The target is a JAB domain-containing protein from Cohnella, with the sequence: MKATINVGLENELVHTVRSRLPFESCGVIMGTVTGEVIEASGFRLIRNAAGRPATQFSFHPEDWIEIFFEAQKNQREIVGLFHSHPSGTIVPSESDLAGFVPWKTYWIVGLTEAGHEIGVYAQEPEARWSRLPLEIVSDGSSRRTAPPASSLADPKSV

The starting design is an 82-residue minibinder: MEELNLTEEQQRLWQELQAVARAGVKFFKDKIKRLGPPAAKSVKEEFLRFFRKVLERFMRETDVDNPELVERFEEAAEEYWN

Computed backbone of the complex, before any changes:
């Protein structure tokens, strides 16, 4: 299984979450699933309702529900959940995953002063997370592939 | 699904919706942590009202009218809270 994101959408996502620093941003990834490929085609922010939003995230439940039903009404699929790390790491913390119901994929946007990194994860059996390859694609031109870090994501997920 | 009278597509949406509503448990329990233990009963009642609104919206958006679905969903809300 792998994920893809258009370079324009990646830039928009990164710009959006960077504009919200020093707080973690969170939300959903819209897209399609075709066989073993998860294609991101959009995103929506959800208010971060965490008590310490600079280092934690929690979906505001009314935003989450509204976005869920809006997606269903418009026949759009939510293919992943995302949040950002102002620290720059893309490793899930125990806190990041403990309060979340797993979705098909989990996207972490690590922000550094010089750039960014995106990790995409899927839940494995035995409460493990595996990192998926992420391919960054251009609109009808050349492709660029972000190398996956082949590692077991531990902390436990919910 | 004979007891719920849902199509396969509606069954999938029902399951996803339960996962979405379950995420609300964390939000409301975190609210108790911020407000303190005396707020626990009031915040739980707020969660149950939220959970019911989610179900009512599901039934409206999908044209499902099934009293047994309401009952099972409310029982699940109590289980998720505990």
């Amino acid at each position: 299984m792998k994920a893809t994101i258009n370079v324009g959408l990646e830039n928009e996502l990164v710009h959006t979450v960077r504009s919200r620093l020093p707080f973690e941003s969170c939300g959903v990834i819209m897209g399609t699933v075709t066989g073993e490929v998860i294609e991101a085609s959009g995103f929506r922010l959800i208010r971060n309702a965490a008590g310490r939003p600079a280092t934690q995230f929690s979906f505001h439940p009314e935003d989450w529900i509204e976005i869920f039903f809006e997606a269903q009404k418009n026949q759009r699929e939510i293919v992943g959940l995302f949040h950002s790390h102002p620290s720059g790491t893309i490793v899930p913390s125990e806190s990041d995953l403990a309060g979340f119901v797993p979705w098909k994929t989990y996207w972490i946007v690590g922000l550094t002063e010089a750039g960014h990194e995106i990790g995409v994860y899927a839940q494995e059996p035995e409460a493990r997370w595996s990192r998926l390859p992420l391919e960054i694609v251009s609109d009808g031109s050349s492709r660029r592939t972000a190398p996956p870090a082949s590692s077991l994501a531990d902390p436990k997920s919910v | 699904m004979e007891e719920l009278n849902l199509t396969e597509e509606q069954q999938r949406l029902w399951q996803e919706l339960q996962a979405v509503a379950r995420a609300g448990v964390k939000f409301f329990k975190d609210k108790i942590k911020r407000l303190g233990p005396p707020a626990a009963k009031s915040v739980k009642e707020e969660f149950l009202r939220f959970f019911r609104k989610v179900l009512e919206r599901f039934m409206r958006e999908t044209d499902v009218d099934n009293p047994e679905l309401v009952e099972r969903f409310e029982e699940a809300a109590e289980e998720y809270w505990n």

The site centers on a target helix presenting P61, W64, I65, F68, F69 and Q72, flanked by loops around A49, S58 and W103. The binder's first helix covers it with L13, E16, L17, V20 and F27. Its second helix contributes F50, V54, F58 and E61, along with R57, which forms a salt bridge to target E66. All structures and outcomes here are computed, and none has been tested experimentally. Replacement positions always refer to the binder.

## Design 1

The replacements are E to H at position 16, K to M at 26 and V to L at 54. Originally, E16 lies against target F68 and W103, K26 grazes S58, and V54 meets I65. The design ranks lower than the start, which remains the current lead. The binder cannot be placed reliably, so no contacts explain the loss.

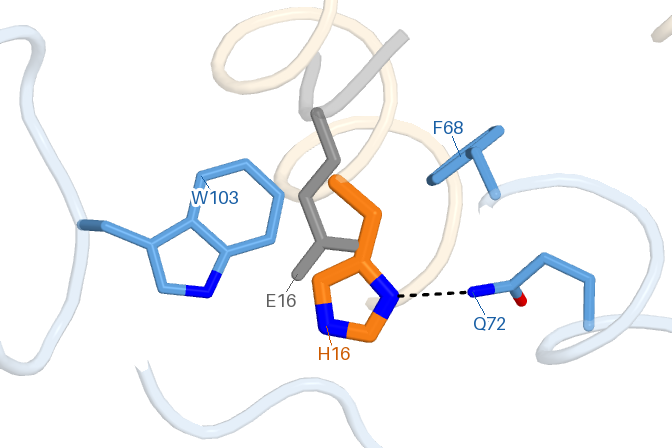
E to H at position 16 near target F68, Q72 and W103, with the old side chain gray, the new one orange and target residues blue. Only one of the repeated predictions is pictured each time, with dashes for its possible hydrogen bonds; the text counts only contacts that most of the models share.

## Design 2

This design changes A to E at position 19, which brushes target V101, and V to F at 54, which rests on target I65. Predicted affinity falls sharply, and the binding geometry is uncertain. A charge beside nonpolar V101 may be costly, as may a bulky ring against I65.

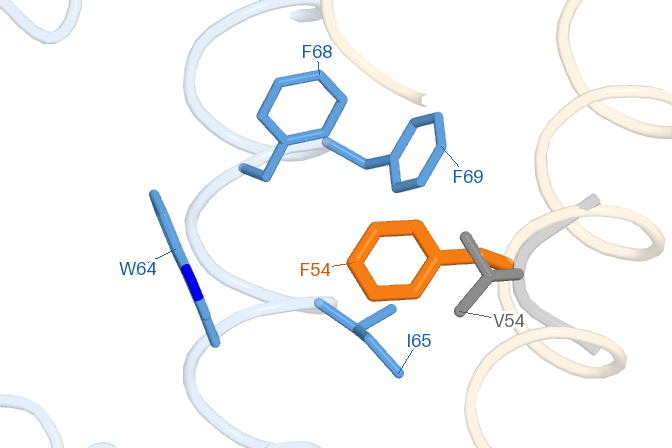
V to F at position 54, with target W64, I65, F68 and F69.

## Design 3

The replacements are E to Y at position 16, L to Y at 17, F to M at 27 and R to N at 57. On the target, E16 touches F68 and W103, L17 touches F68 and F69, F27 covers A49 and P61, and R57 engages E66 and F69. The result is far inferior by the score, with no dependable complex. Neutral asparagine cannot keep the salt bridge, one plausible cost among several.

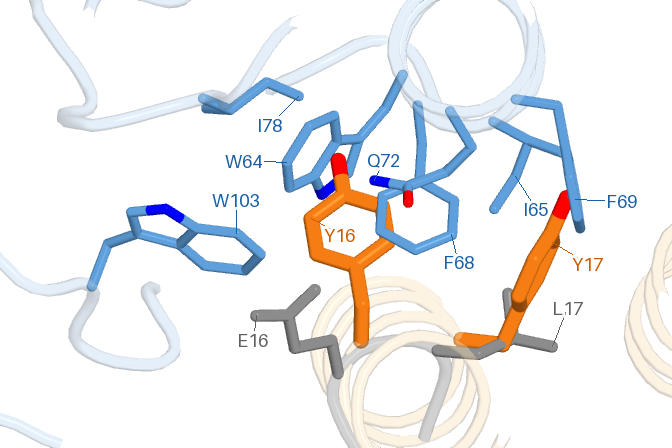
E to Y at position 16 and L to Y at 17, overlaid on the lead's pose near target F68, F69 and W103.

## Design 4

Here L to F at position 17 accompanies E to Q at 61. Both original residues contact target F69, and L17 also meets F68. The design ranks much lower, and its placement is unresolved. Glutamine nearly preserves glutamate's shape, so the larger ring is a suspect, although the lost charge could also matter.

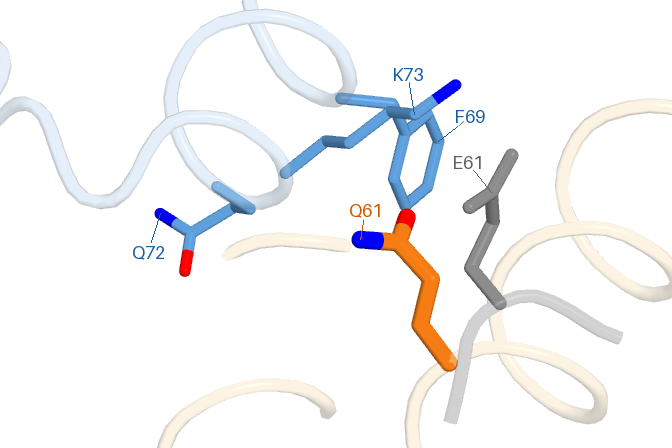
E to Q at position 61, with target F69, Q72 and K73.

## Design 5

This design combines L to Q at position 13, F to A at 27, D to N at 30 and V to W at 54. L13 lies on target Q72, F27 on A49 and P61, and V54 on I65, while D30 has no persistent partner. Predicted affinity falls steeply. No clear binding mode emerges, but this is another loss that includes a larger residue at 54, suggesting limited room there.

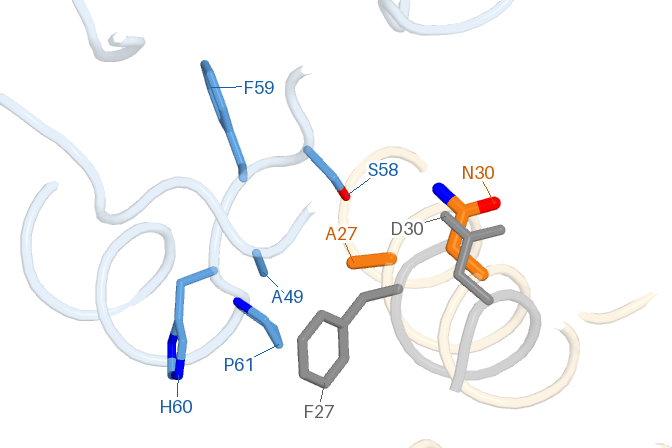
F to A at position 27 and D to N at 30, near target A49, S58 and P61.

## Design 6

The replacements are L to F at position 13, beside target Q72, and F to L at 50, over target P61 and I65. The design ranks lower, leaving the start as the lead. Both positions stay hydrophobic but change size, and without a trustworthy structure the loss cannot be assigned to either.

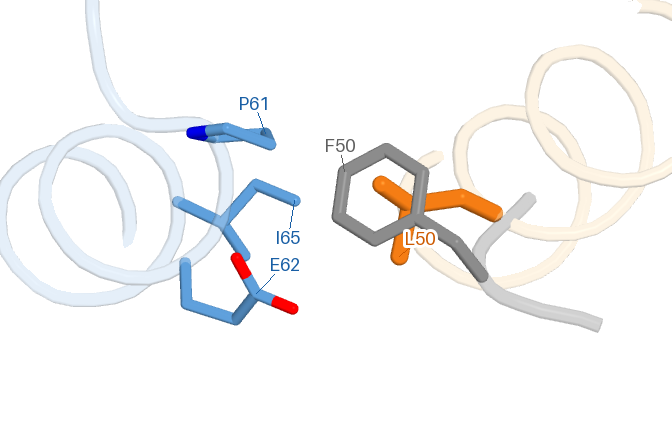
F to L at position 50, with target P61, E62 and I65.

## Design 7

A to L at position 19 is paired with E to R at 45. A19 only skims target V101, and E45 makes no lasting target contact. Predicted affinity rises, and this design becomes the current lead. L19 now spreads over target V101, P102 and W103, whereas R45 stays unengaged. Leucine's longer reach onto this nonpolar loop is the likely benefit, though the charge reversal is not tested separately.

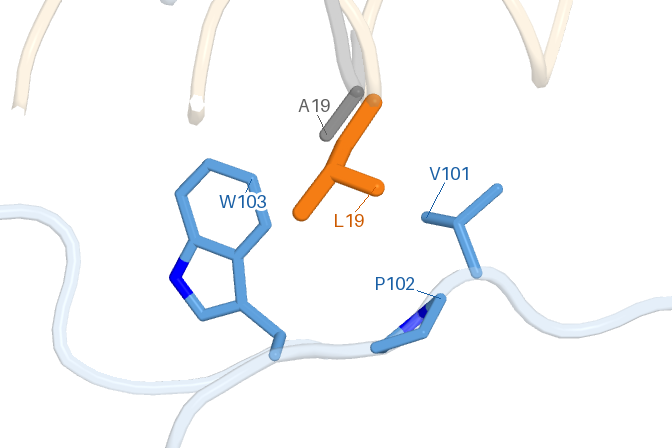
A to L at position 19, with target V101, P102 and W103.

## Design 8

The new lead receives L to D at position 13, L to Y at 19 and R to Q at 22. L13 contacts target Q72, L19 spans V101 to W103, and R22 leans on V101. The design is inferior by the score. D13 gains a hydrogen bond to target Q72, but Y19 loses W103 and Q22 lets go of V101. The polar gain apparently fails to offset reduced coverage of the loop.

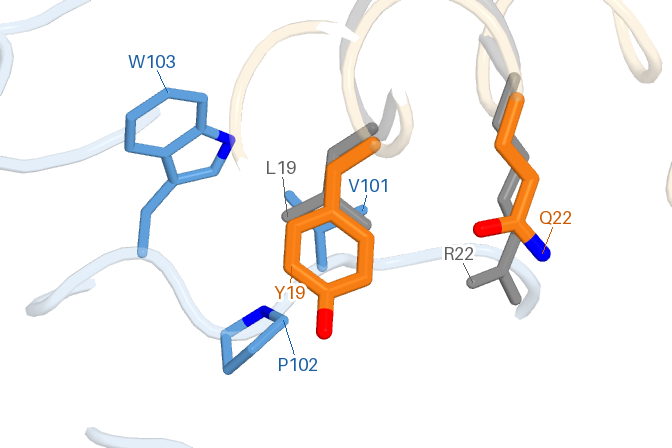
L to Y at position 19 and R to Q at 22, beside target V101, P102 and W103.

## Design 9

The replacements are E to V at position 16, L to M at 19, V to P at 20 and V to F at 54. V20 sits centrally among target W64, I65, F68 and W103; E16 shares F68 and W103, L19 covers the V101 loop, and V54 meets I65. The design ranks far lower and has no reliable orientation. Proline lacks a backbone amide hydrogen and may distort the first helix, while phenylalanine may again crowd position 54.

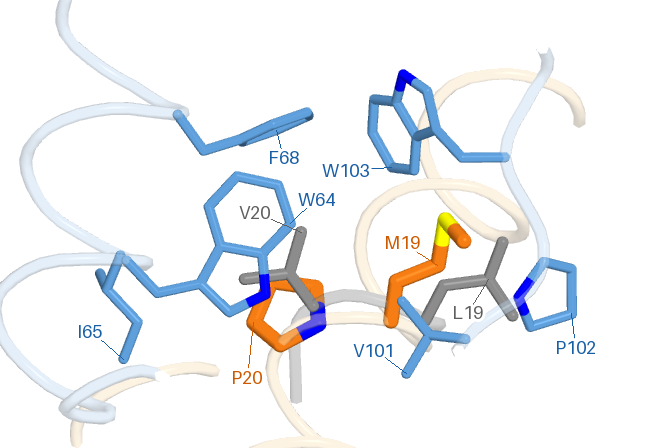
V to P at position 20 and L to M at 19, near target W64, F68, V101 and W103.

## Design 10

This design changes A to K at position 23, R to H at 57, F to I at 58 and E to D at 61. A23 abuts target W64. The others border target F69, F58 only lightly, and R57 also pairs with E66. Predicted affinity falls substantially, and the new contacts cannot be determined. Lysine may be too large beside W64, and the shorter residues may give up E66 and F69.

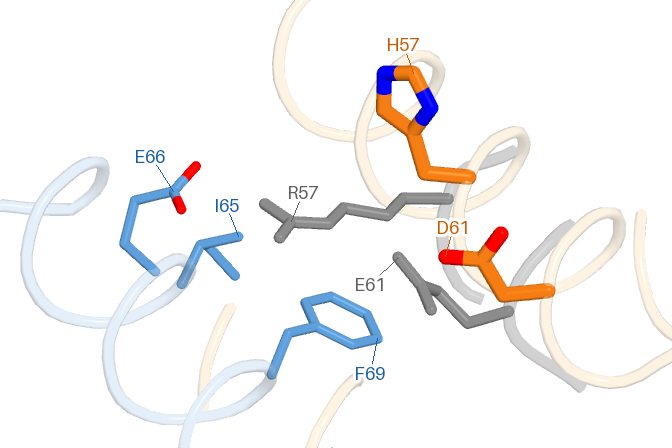
R to H at position 57 and E to D at 61, overlaid on the lead's pose near target I65, E66 and F69.

## Design 11

The replacements are R to A at position 12, E to R at 16 and L to G at 17. R12 grazes target Q72, while E16 and L17 share F68 and reach W103 and F69, respectively. By the score the design is greatly inferior, and its interface is undefined. Glycine removes a hydrophobic side chain and favors helices poorly, so it may contribute, as may the charge reversal at 16.

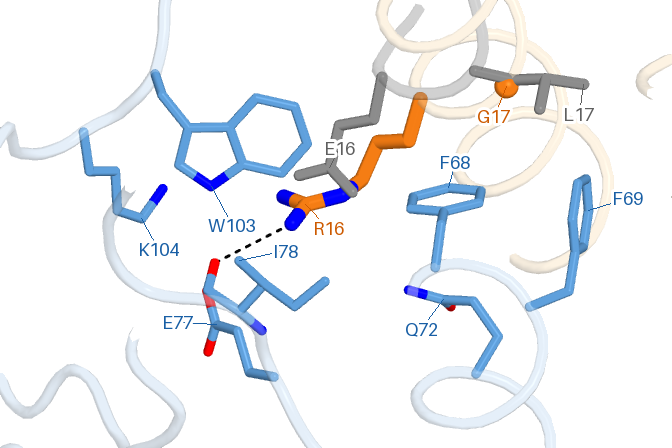
E to R at position 16 and L to G at 17, with target F68, F69, W103 and K104.

## Design 12

This design carries L to K at position 17, G to P at 24, F to Y at 27 and R to Q at 34. On the target, L17 contacts F68 and F69, F27 contacts A49 and P61, G24 brushes P61, and R34 brushes A49. The design ranks lower.

K17 and Y27 retain the earlier packing and add hydrogen bonds to target Q72 and S58, respectively, the latter involving backbone. P24 meets target P61 and W64, and Q34 reaches G51. Elsewhere, however, binder L13 loses target Q72, E16 loses W103 and V20 loses I65. The helix may have shifted, trading central packing for less useful contacts.

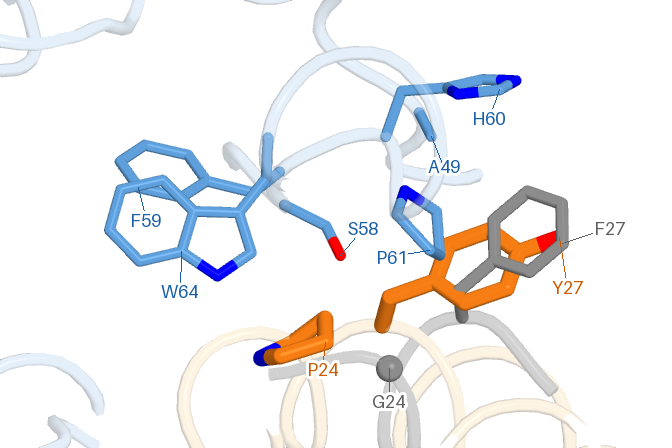
F to Y at position 27 and G to P at 24, near target A49, S58, P61 and W64.

## Design 13

The replacements are R to L at position 22, F to G at 27 and R to Y at 57. R22 touches target V101, F27 covers A49 and P61, and R57 engages E66 and F69. Predicted affinity falls by a wide margin, with no well-defined complex. As in design 3, the salt bridge is no longer possible, and glycine may also loosen the first helix.

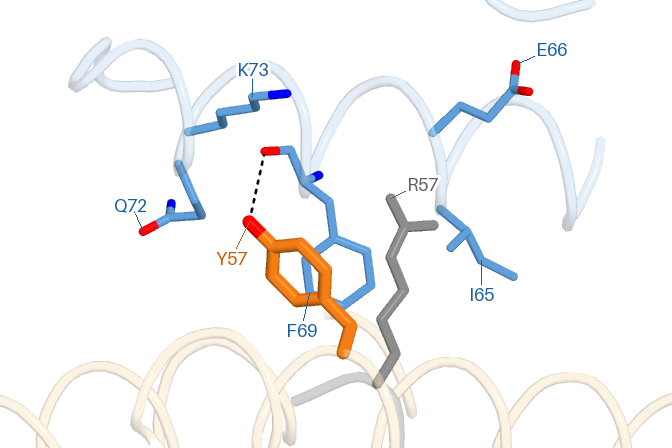
R to Y at position 57, with target I65, E66 and F69.

## Design 14

Here V to Y at position 20 joins A to N at 23 and K to Y at 26. V20 nestles among target W64, I65, F68 and W103, A23 meets W64, and K26 lies along S58. The design ranks much lower. Its placement is doubtful, but tyrosine plausibly overfills the space that valine occupies.

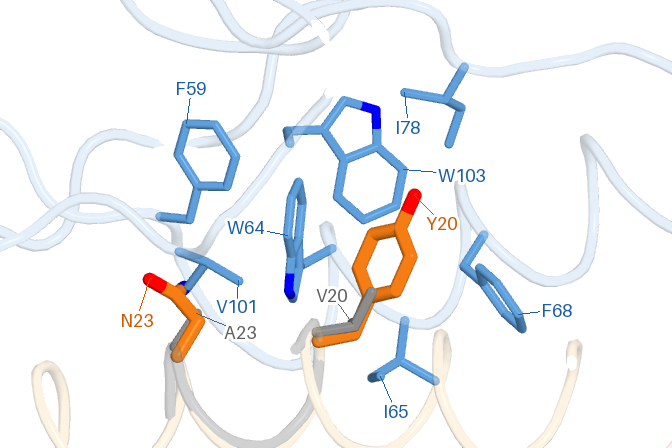
V to Y at position 20 and A to N at 23, among target W64, I65, F68 and W103.

## Design 15

The replacements are R to V at position 22, F to S at 27 and D to L at 30. R22 rests on target V101 and F27 on A49 and P61, while D30 lacks a stable partner. The result is inferior by the score, so design 7 remains the lead. V22 keeps target V101, S27 keeps P61 and hydrogen bonds to S58, and L30 skims A50 and S58. Packing against A49 is lost, but the contacts offer no clear explanation.

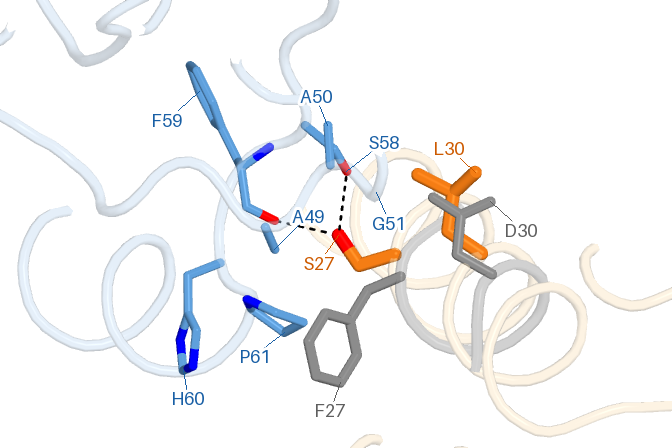
F to S at position 27 and D to L at 30, near target A49, A50, S58 and P61.

## Design 16

This design changes F to L at position 50, V to A at 54 and A to I at 76. F50 covers target P61 and I65, V54 also meets I65, and A76, in the third helix, has no regular target contact. The design ranks higher and becomes the current lead.

L50 contacts target P61, E62 and I65, A54 retains I65, and binder F51 now reaches I65 too. Binder L17 and E61 lose their packing on target F69, and V20 loses W103. Smaller side chains may let the second helix settle around I65, consistent with the losses that included larger residues at 54. Leucine at 50 also appears in the lower-ranked design 6, so it does not guarantee a gain.

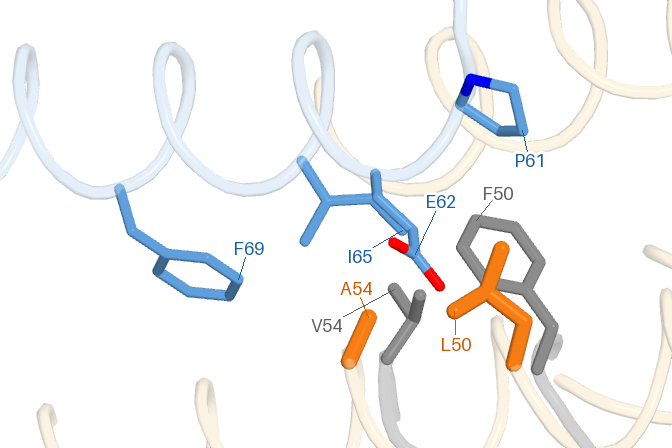
F to L at position 50 and V to A at 54, with target P61, E62 and I65.

## Design 17

The replacements are L to V at position 13 and A to S at 23. In the lead, L13 touches target F68 and Q72, and A23 lightly contacts W64 and V101. Predicted affinity rises, and both replacements are carried forward. V13 keeps the same partners, S23 hydrogen bonds to target W64, and binder L17 regains target F69. Serine probably suits this spot by adding a hydroxyl with little bulk, unlike lysine or asparagine, although valine may share the credit.

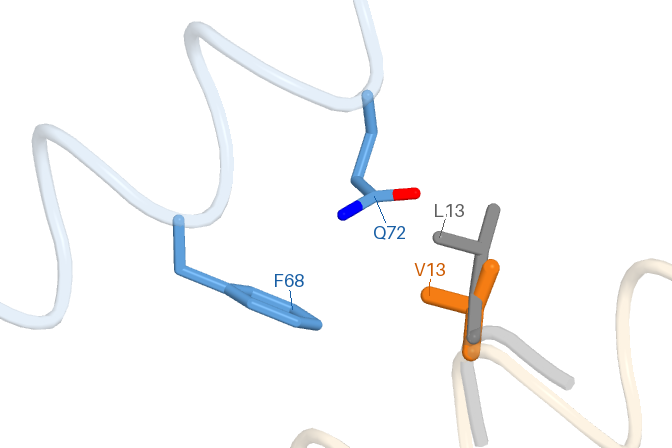
L to V at position 13, with target F68 and Q72.

## Design 18

This design combines E to R at position 9, F to N at 27, F to Y at 47 and T to F at 62. Of the original residues, only F27 consistently contacts the target, at A49 and P61. The design is superior by the score and takes the lead.

R9 hydrogen bonds to the backbone of target Q72, and binder F62 lies against the same residue. N27 retains only target P61, and Y47 stays unengaged. The added hold on Q72 may explain the gain. Other replacements at 27 accompanied losses, so asparagine may simply be tolerated.

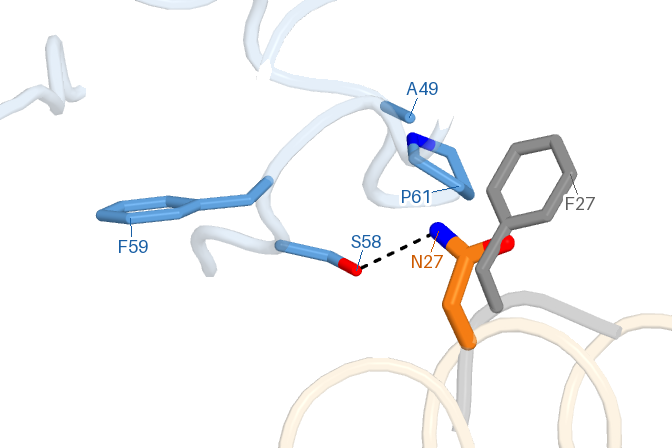
F to N at position 27, near target A49, S58 and P61.

## Design 19

The replacements are V to P at position 20, N to I at 27, F to L at 51 and E to T at 61. V20 contacts target W64, F68 and W103, N27 meets P61, F51 meets I65, and E61 grazes F69. Predicted affinity falls sharply, and the lead is unchanged. No dependable arrangement emerges; as in design 9, proline within the first helix is a likely contributor.

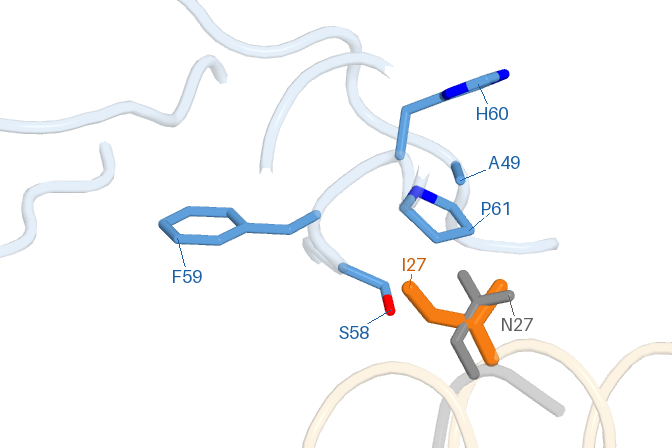
N to I at position 27, near target A49, S58 and P61.

## Final design and target preferences

Design 18 is the best overall and ranks far higher than the start, with a confidently predicted interface. It accumulates the replacements from designs 7, 16, 17 and 18.

Its sequence is: MEELNLTERQQRVWQELQLVARSGVKNFKDKIKRLGPPAAKSVKREYLRLFRKALERFMREFDVDNPELVERFEEIAEEYWN

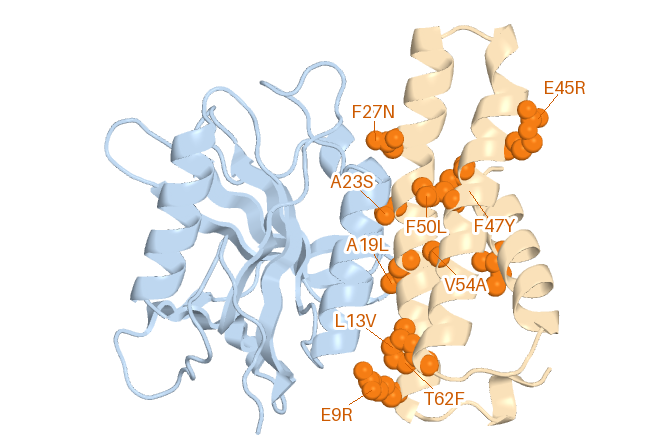
The final complex, with the target pale blue, the binder pale orange and side chains that differ from the start as orange spheres.

The predictions favor intact binder helices with moderately sized side chains against the target's aromatic patch. V20 fits among target W64, F68 and W103, L17 covers F68 and F69, and L19 reaches the loop from V101 to W103. Binder V13, E16 and R22 border this core, and the small, polar S23 hydrogen bonds to target W64. Binder N27 and F28 cover target P61, so position 27 need not be aromatic.

On the second helix, the favored arrangement is a small residue at 54, with hydrophobic L50 and F51, around target I65. Arginine at 57 pairs with target E66 and joins binder F58 on target F69. At the edge, a long hydrogen bond donor at 9 and an aromatic residue at 62 engage target Q72.

Because replacements come in groups, the warnings are also inferences. The predictions disfavor proline or glycine replacements along the first helix's contact face, bulky residues at 20, 23 or 54, loss of L17 or R57, and new hydrogen bonds that come at the expense of central hydrophobic packing.